# Shaping a nanobody against a tetratricopeptide repeat protein

The starting design is a nanobody that lays its CDR3 loop across the helices of its target, a tetratricopeptide repeat protein from Actinomycetes.

Target sequence: MRKRALDLLKGTADRRVKAATWDAYGYAHHQLGQHQQATDCYRQTLELYRHLGERFGEAETLTRLGDSHHAADETAAARDTWQRALAILDDLGHPDAVQVRTTLNTLT

Starting nanobody: QVQLQESGGGLVQAGGSLRLSCAASGGTSSIKTMAWFRQAPGKAREFAAGIEWYGDSTDYEDSVKGRFTISRDNAKNTMYLQMNSLKPEDTAVYYCAASVRSGFDYWYYVPLYYYWGKGTQVTVSS

Here is the predicted structure of the unmutated complex.
Amino acid sequence: MRKRALDLLKGTADRRVKAATWDAYGYAHHQLGQHQQATDCYRQTLELYRHLGERFGEAETLTRLGDSHHAADETAAARDTWQRALAILDDLGHPDAVQVRTTLNTLT
Amino acid sequence: QVQLQESGGGLVQAGGSLRLSCAASGGTSSIKTMAWFRQAPGKAREFAAGIEWYGDSTDYEDSVKGRFTISRDNAKNTMYLQMNSLKPEDTAVYYCAASVRSGFDYWYYVPLYYYWGKGTQVTVSS
């Protein structure tokens, strides 16, 4: 019983580390202007964070995914993605919501 | 692009002190976490200390707690590492690192950090 609980906790920690790794790769691709590759990496991150229930991690990733859509001139996707990030941040009462709201307002 | 430049390394006798600086430039508003890593010859790069850029959280590797103090000056975009009571075992190349995401429980995780300095040598002689 104790060993199984430790194995489950280790598996969760491994998935969070994997999510952070995909996010870092996504950011690297974004900085290189490789927006499709960035998007692919961020979607891997989102899948892991949703599975883990990591709401703040999900919102951070959605913000960067929106930035990649915007840099790719995909304005509708960027707006939709930032709105999803904002909804999570508002629900959490997190101060990052201010920055995301400001970004959305510059589109209108 | 964010660029990181370390300074303050050098040769010091055991028991002495050094203060490292890491100046960040080039679009630094995206930085959420910064850290010092160190790498001794033939060993893996290891976490020494980390700091949230806009918060109060810090973390230290056990072997440096009480001897090293990480700090920041956001107006100068500079992070510092005050290293006191230095030991020969502290001899390493010290790297400044920065991340665009919150450090939280994974300060020591190298892939968390996208931006790296070139390193500064610290040599502690007996």

Numbering is sequential along each chain and follows no antibody scheme. Binder R101 forms a salt bridge with target D23, while K32, in CDR1, pairs with target E60 and D96. Binder Y106 and Y109 rest on target R16 and V17, respectively, and binder V100, Y114 and Y115 gather around target Y27. All structures and binding effects here are predictions, not experimental findings.

Each design modifies the parent sequence, the best so far, and its substitutions are kept only if it improves on that parent.

## The CDR3 loop

Problem: Binder R101 pairs with target D23 and hydrogen-bonds to Y49. Binder Y114 lies against target Y27 and A28, and binder Y115 hydrogen-bonds to target Y27 and Q31. Is combining R101F, Y114M and Y115W worthwhile?

Solution: Probably not; binding is predicted to fall. No reliable pose emerges. Losing the salt bridge may hurt, but the three effects cannot be separated.

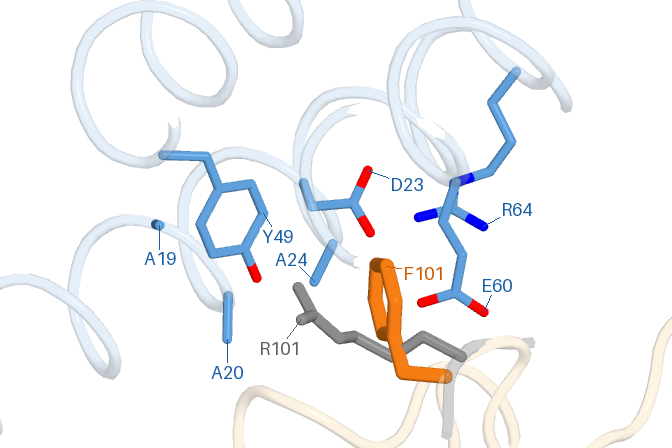
R101F overlaid on the parent's pose near target D23, Y49 and E60, with the old side chain gray, the new one orange and target residues blue. The close-ups each come from a single predicted structure, whose polar contacts are dashed; only those that persist from model to model count as bonds in the text.

Problem: Binder D105 has no steady target contact. Were the binder to carry D105G, how would it fare?

Solution: Likely worse than the parent sequence. Its placement is uncertain, and contacts do not explain the predicted loss.

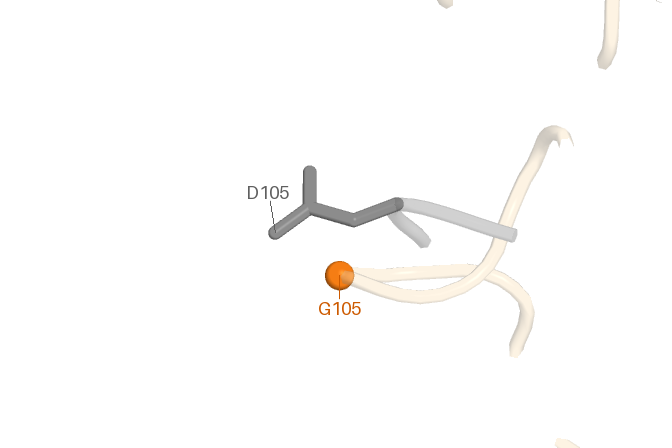
D105G, with no target residue close enough to draw.

Problem: Binder S102 grazes target F56 and E60, while binder Y106 leans on and hydrogen-bonds to target R16. Does a design with S102E and Y106H gain or lose affinity?

Solution: It is predicted to lose affinity, and it lacks a dependable pose. Glutamate might be repelled by target E60, though either substitution could be responsible.

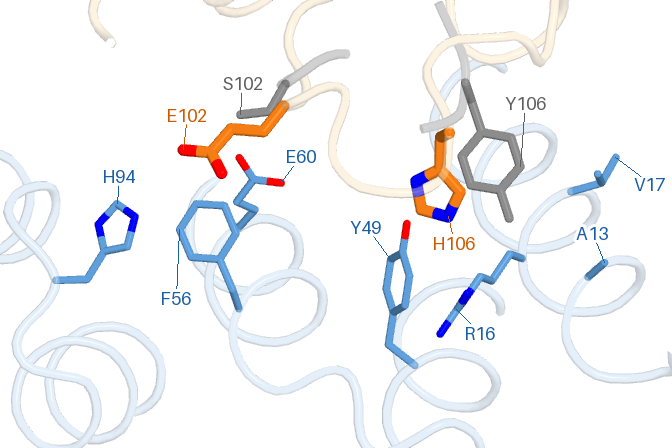
S102E and Y106H with target R16, F56 and E60.

Problem: Can Y106D alone, replacing that same tyrosine on target R16, be regarded as beneficial?

Solution: No, it is predicted to be detrimental here. Aspartate could in principle pair with arginine, but no convincing pose results. This parent may depend on the tyrosine's hold.

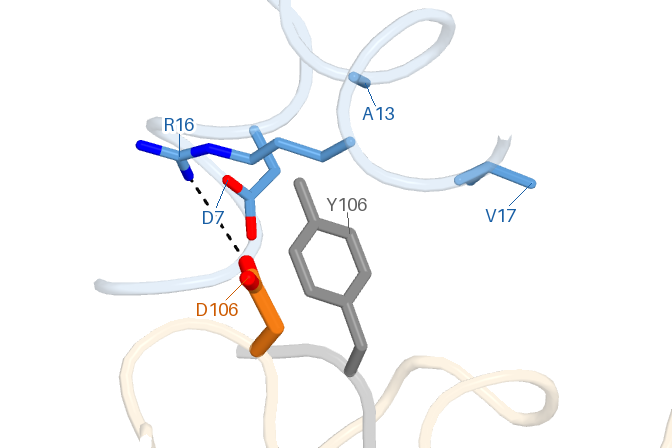
Y106D with target A13, R16 and V17.

Problem: Binder S102 only brushes target F56 and E60, and binder F104 has no steady partner. Are S102H and F104Y worth making together?

Solution: Probably, yes. A gain in binding is predicted, and both enter the parent sequence. H102 nestles against target F56 and H94, hydrogen-bonding to D96 and, through its backbone, to E60. Y104 meets target F56 and hydrogen-bonds to H94. Polar rings seem to suit this aromatic and acidic patch, though neither earns sole credit. The pose also shifts: binder K32 loses target E60, and binder Y114 gains a hydrogen bond to target D23.

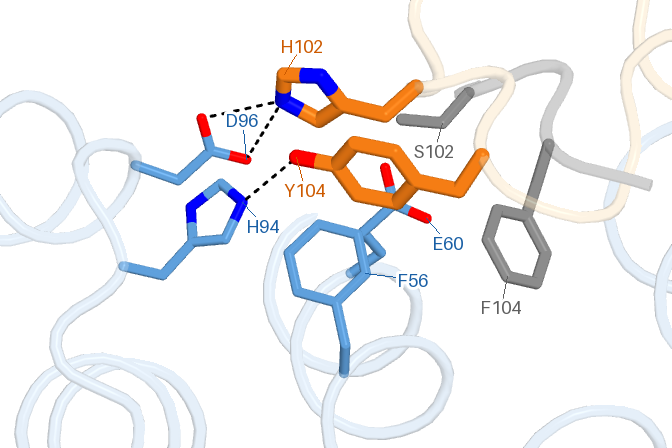
S102H and F104Y with target F56, E60, H94 and D96.

## The flanking tyrosines and CDR1

Problem: Binder Y106 touches target R16, binder Y109 touches R16 and V17, and binder Y114 meets target D23, A24 and Y27. How would a design carrying Y106L, Y109Q and Y114R fare?

Solution: Likely far worse than the parent sequence. The binder cannot be placed with confidence; removing three rings at once may sacrifice too much packing.

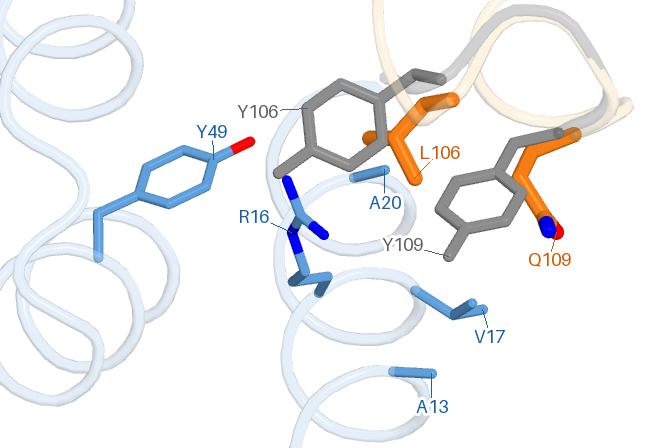
Y106L and Y109Q overlaid on the parent's pose near target R16 and V17.

Problem: Binder K32 pairs with target D96, and binder H102 contacts target F56, E60, H94 and D96. Do K32N and H102K together gain or lose affinity?

Solution: A large loss is predicted, with no settled pose. A lysine at 102 apparently cannot make up for both the lost salt bridge and the histidine ring.

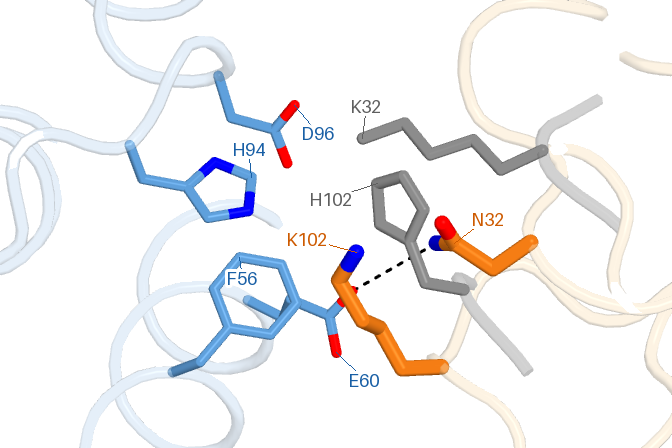
K32N and H102K with target F56, E60, H94 and D96.

Problem: Can K32R, replacing the lysine paired with target D96, be considered beneficial?

Solution: No, it is predicted to be strongly detrimental, and the pose is unresolved. The charge is preserved, so lysine's shape or smaller charged tip may matter.

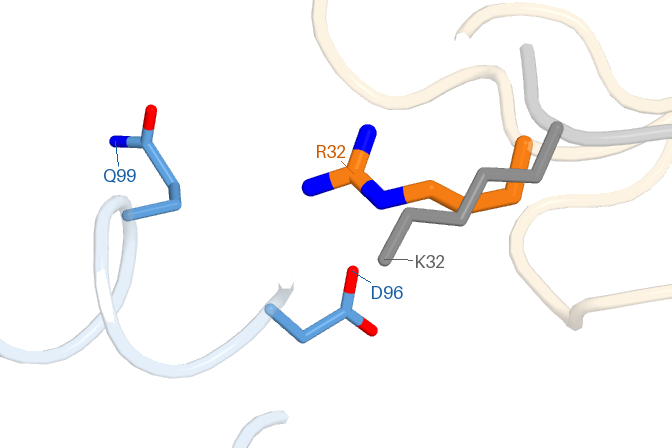
K32R with target D96 and Q99.

## The target surface from R16 to Y27

Problem: Binder D105 now forms a salt bridge with target R16, binder Y108 has no steady contact, and binder Y114 meets target D23, A24 and Y27. Is combining D105G, Y108E and Y114H worthwhile?

Solution: Probably, yes. A large gain is predicted, and all three are carried forward. H114 keeps the hydrogen bond to target D23 and the packing on Y27, G105 hydrogen-bonds to target R16 through its backbone, and E108 finds no steady partner. The smaller ring may fit better. D105G alone hurts the starting design, so its companions or the altered parent probably matter.

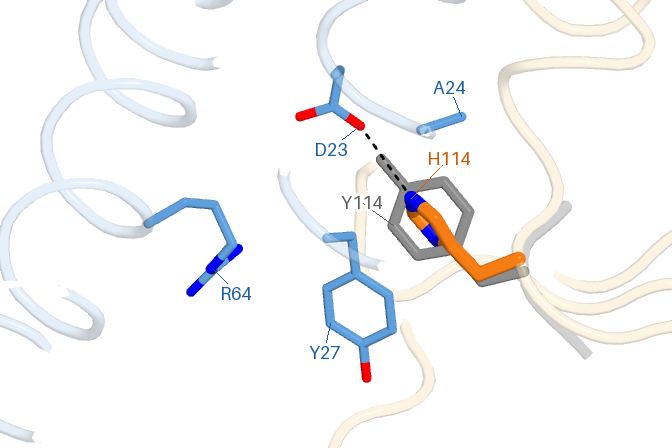
Y114H with target D23, A24, Y27 and R64.

Problem: Binder L112 just skims target A20. Were the binder to carry L112V, how would it fare?

Solution: Likely worse than the parent sequence. Valine still skims A20, but binder R101 loses its modelled packing against target D23, suggesting an indirect effect on loop shape.

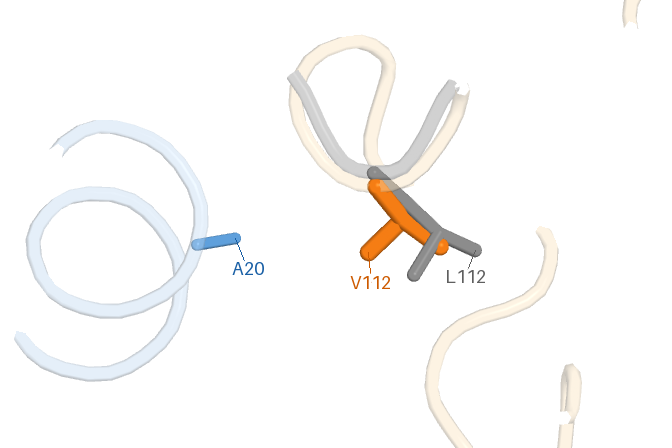
L112V beside target A20.

Problem: Binder R101 now forms salt bridges with target D23 and E60 and hydrogen bonds with G57 and T61. Binder Y109 covers target R16 and V17. Do R101D and Y109G together gain or lose affinity?

Solution: Predicted affinity drops sharply, and no trustworthy pose remains. Aspartate would probably be repelled by the two target acids, while glycine leaves no side chain for packing.

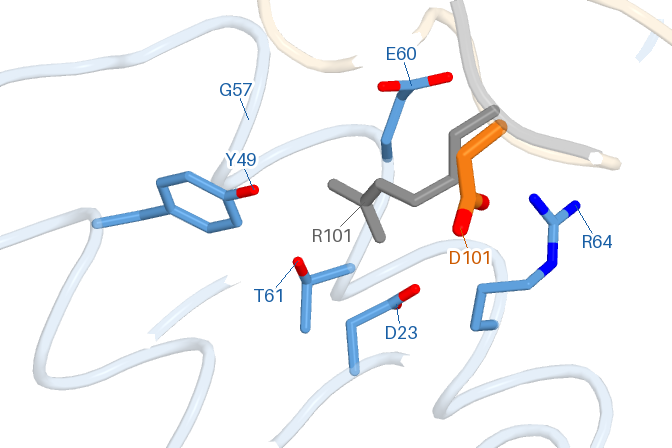
R101D overlaid on the parent's pose near target D23, E60 and T61.

Problem: The backbone of binder G105 hydrogen-bonds to target R16, and binder Y109 rests on R16 and V17. Can G105L with Y109Q be regarded as beneficial?

Solution: No, the pair is predicted to be detrimental. Q109 keeps both partners, but L105 only grazes target R16 and E54. The lost hydrogen bond or glutamine's polarity could be the cause.

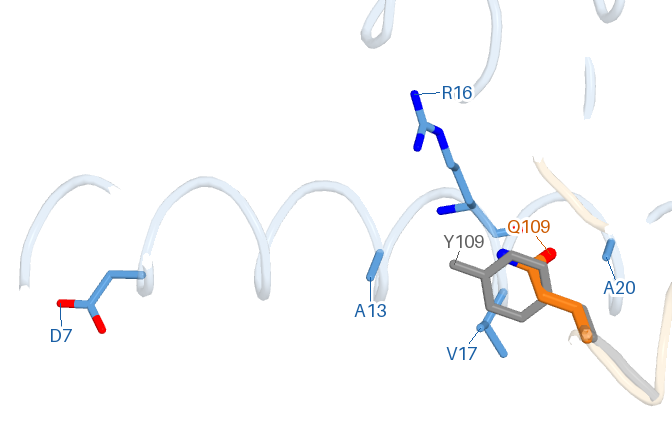
Y109Q with target R16, V17 and A20.

Problem: Is Y109I alone, at the same contact with target R16 and V17, worth making?

Solution: Probably, yes. Binding is predicted to improve, and I109 joins the parent sequence. Its partners are unchanged, but a compact hydrophobic side chain may fit better against valine and the nonpolar stem of arginine.

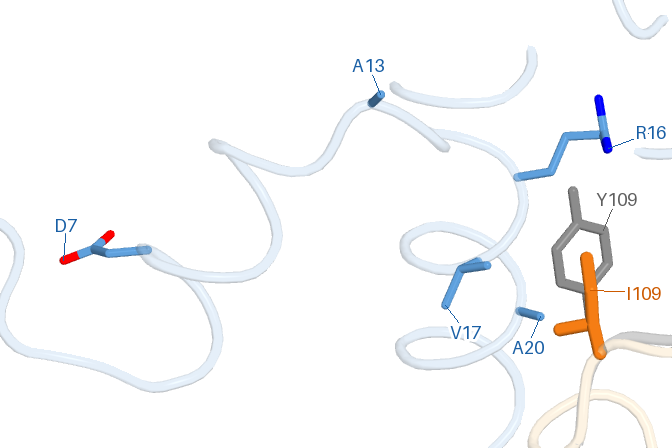
Y109I with target R16, V17 and A20.

Problem: Binder R101 bridges target D23 and E60, binder Y106 lies on target R16 and Y49, and binder Y115 holds target Y27. How would a design carrying R101S, Y106L and Y115N fare?

Solution: Likely worse than the parent sequence. In the model, S101 hydrogen-bonds to target R64, L106 keeps only R16, and N115 has no steady contact. Binder K32 also loses target D96, and binder I109 loses R16. The missing salt bridges plausibly contribute.

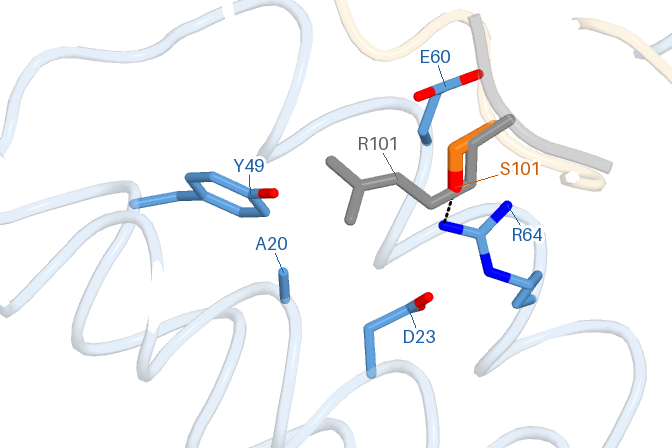
R101S with target D23, E60 and R64.

Problem: Binder H114 hydrogen-bonds to target D23 and leans on Y27. Does the reversion H114Y gain or lose affinity?

Solution: It is predicted to lose a great deal, which isolates the value of histidine here. Tyrosine keeps both contacts and adds target A24, but binder Y115 stops packing against target Y27. The larger ring may displace its neighbor.

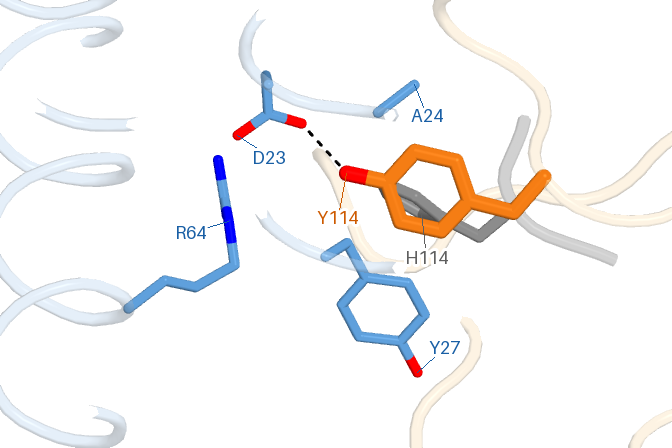
H114Y with target D23, A24 and Y27.

Problem: Binder Y106 sits against target R16 and Y49, while binder W107 has no steady contact. Can Y106D with W107V be considered beneficial?

Solution: Yes, a benefit is predicted, and both are kept. D106 forms a salt bridge with target R16, while V107 has no steady partner. Since Y106D alone hurts the starting design, this charge pair may need the remodelled loop or the neighboring valine.

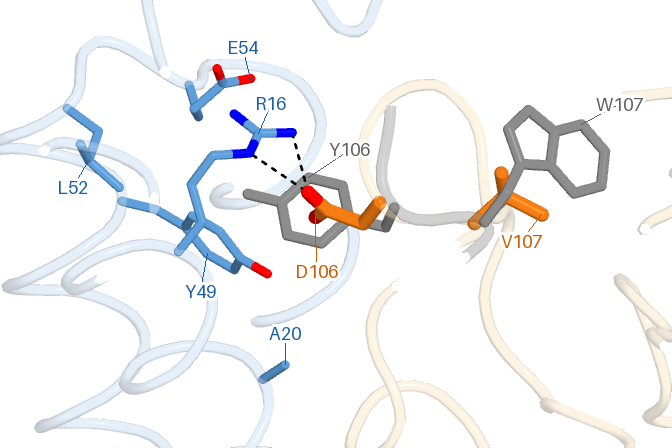
Y106D and W107V with target R16, Y49 and E54.

## The whole interface

This last design is the best overall and is predicted to bind far better than the start, with a confidently modelled interface. It carries S102H, F104Y, D105G, Y106D, W107V, Y108E, Y109I and Y114H.

Final nanobody: QVQLQESGGGLVQAGGSLRLSCAASGGTSSIKTMAWFRQAPGKAREFAAGIEWYGDSTDYEDSVKGRFTISRDNAKNTMYLQMNSLKPEDTAVYYCAASVRHGYGDVEIVPLYHYWGKGTQVTVSS

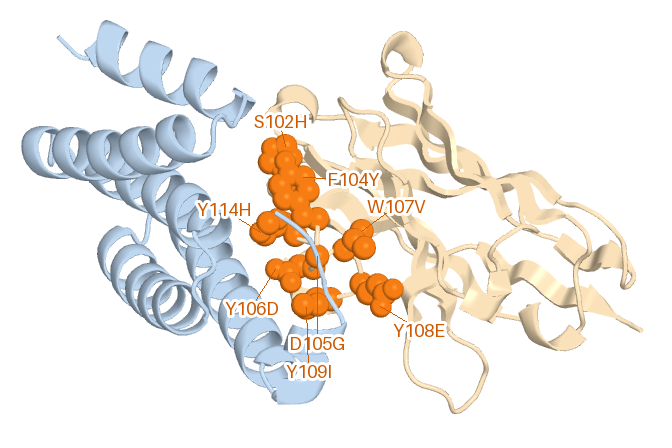
The final complex, with the target pale blue, the binder pale orange and side chains that differ from the start as orange spheres.

The predictions favor positive charges facing the target's acids: arginine at binder position 101 for D23 and E60, and lysine at 32 for D96. They favor polar rings at 102 and 104 against target F56 and H94, and histidine at 114 with tyrosine at 115 around target Y27. Near target R16 and V17, they prefer isoleucine at 109 and, in the remodelled loop, aspartate at 106 alongside valine at 107.

They disfavor arginine at 32, valine at 112 and a return to tyrosine at 114. Every design replacing R101 also fares worse, though each carries other changes. Substitutions at 105 and 106 appear in both losing and winning designs, so they are best judged in the loop that will carry them.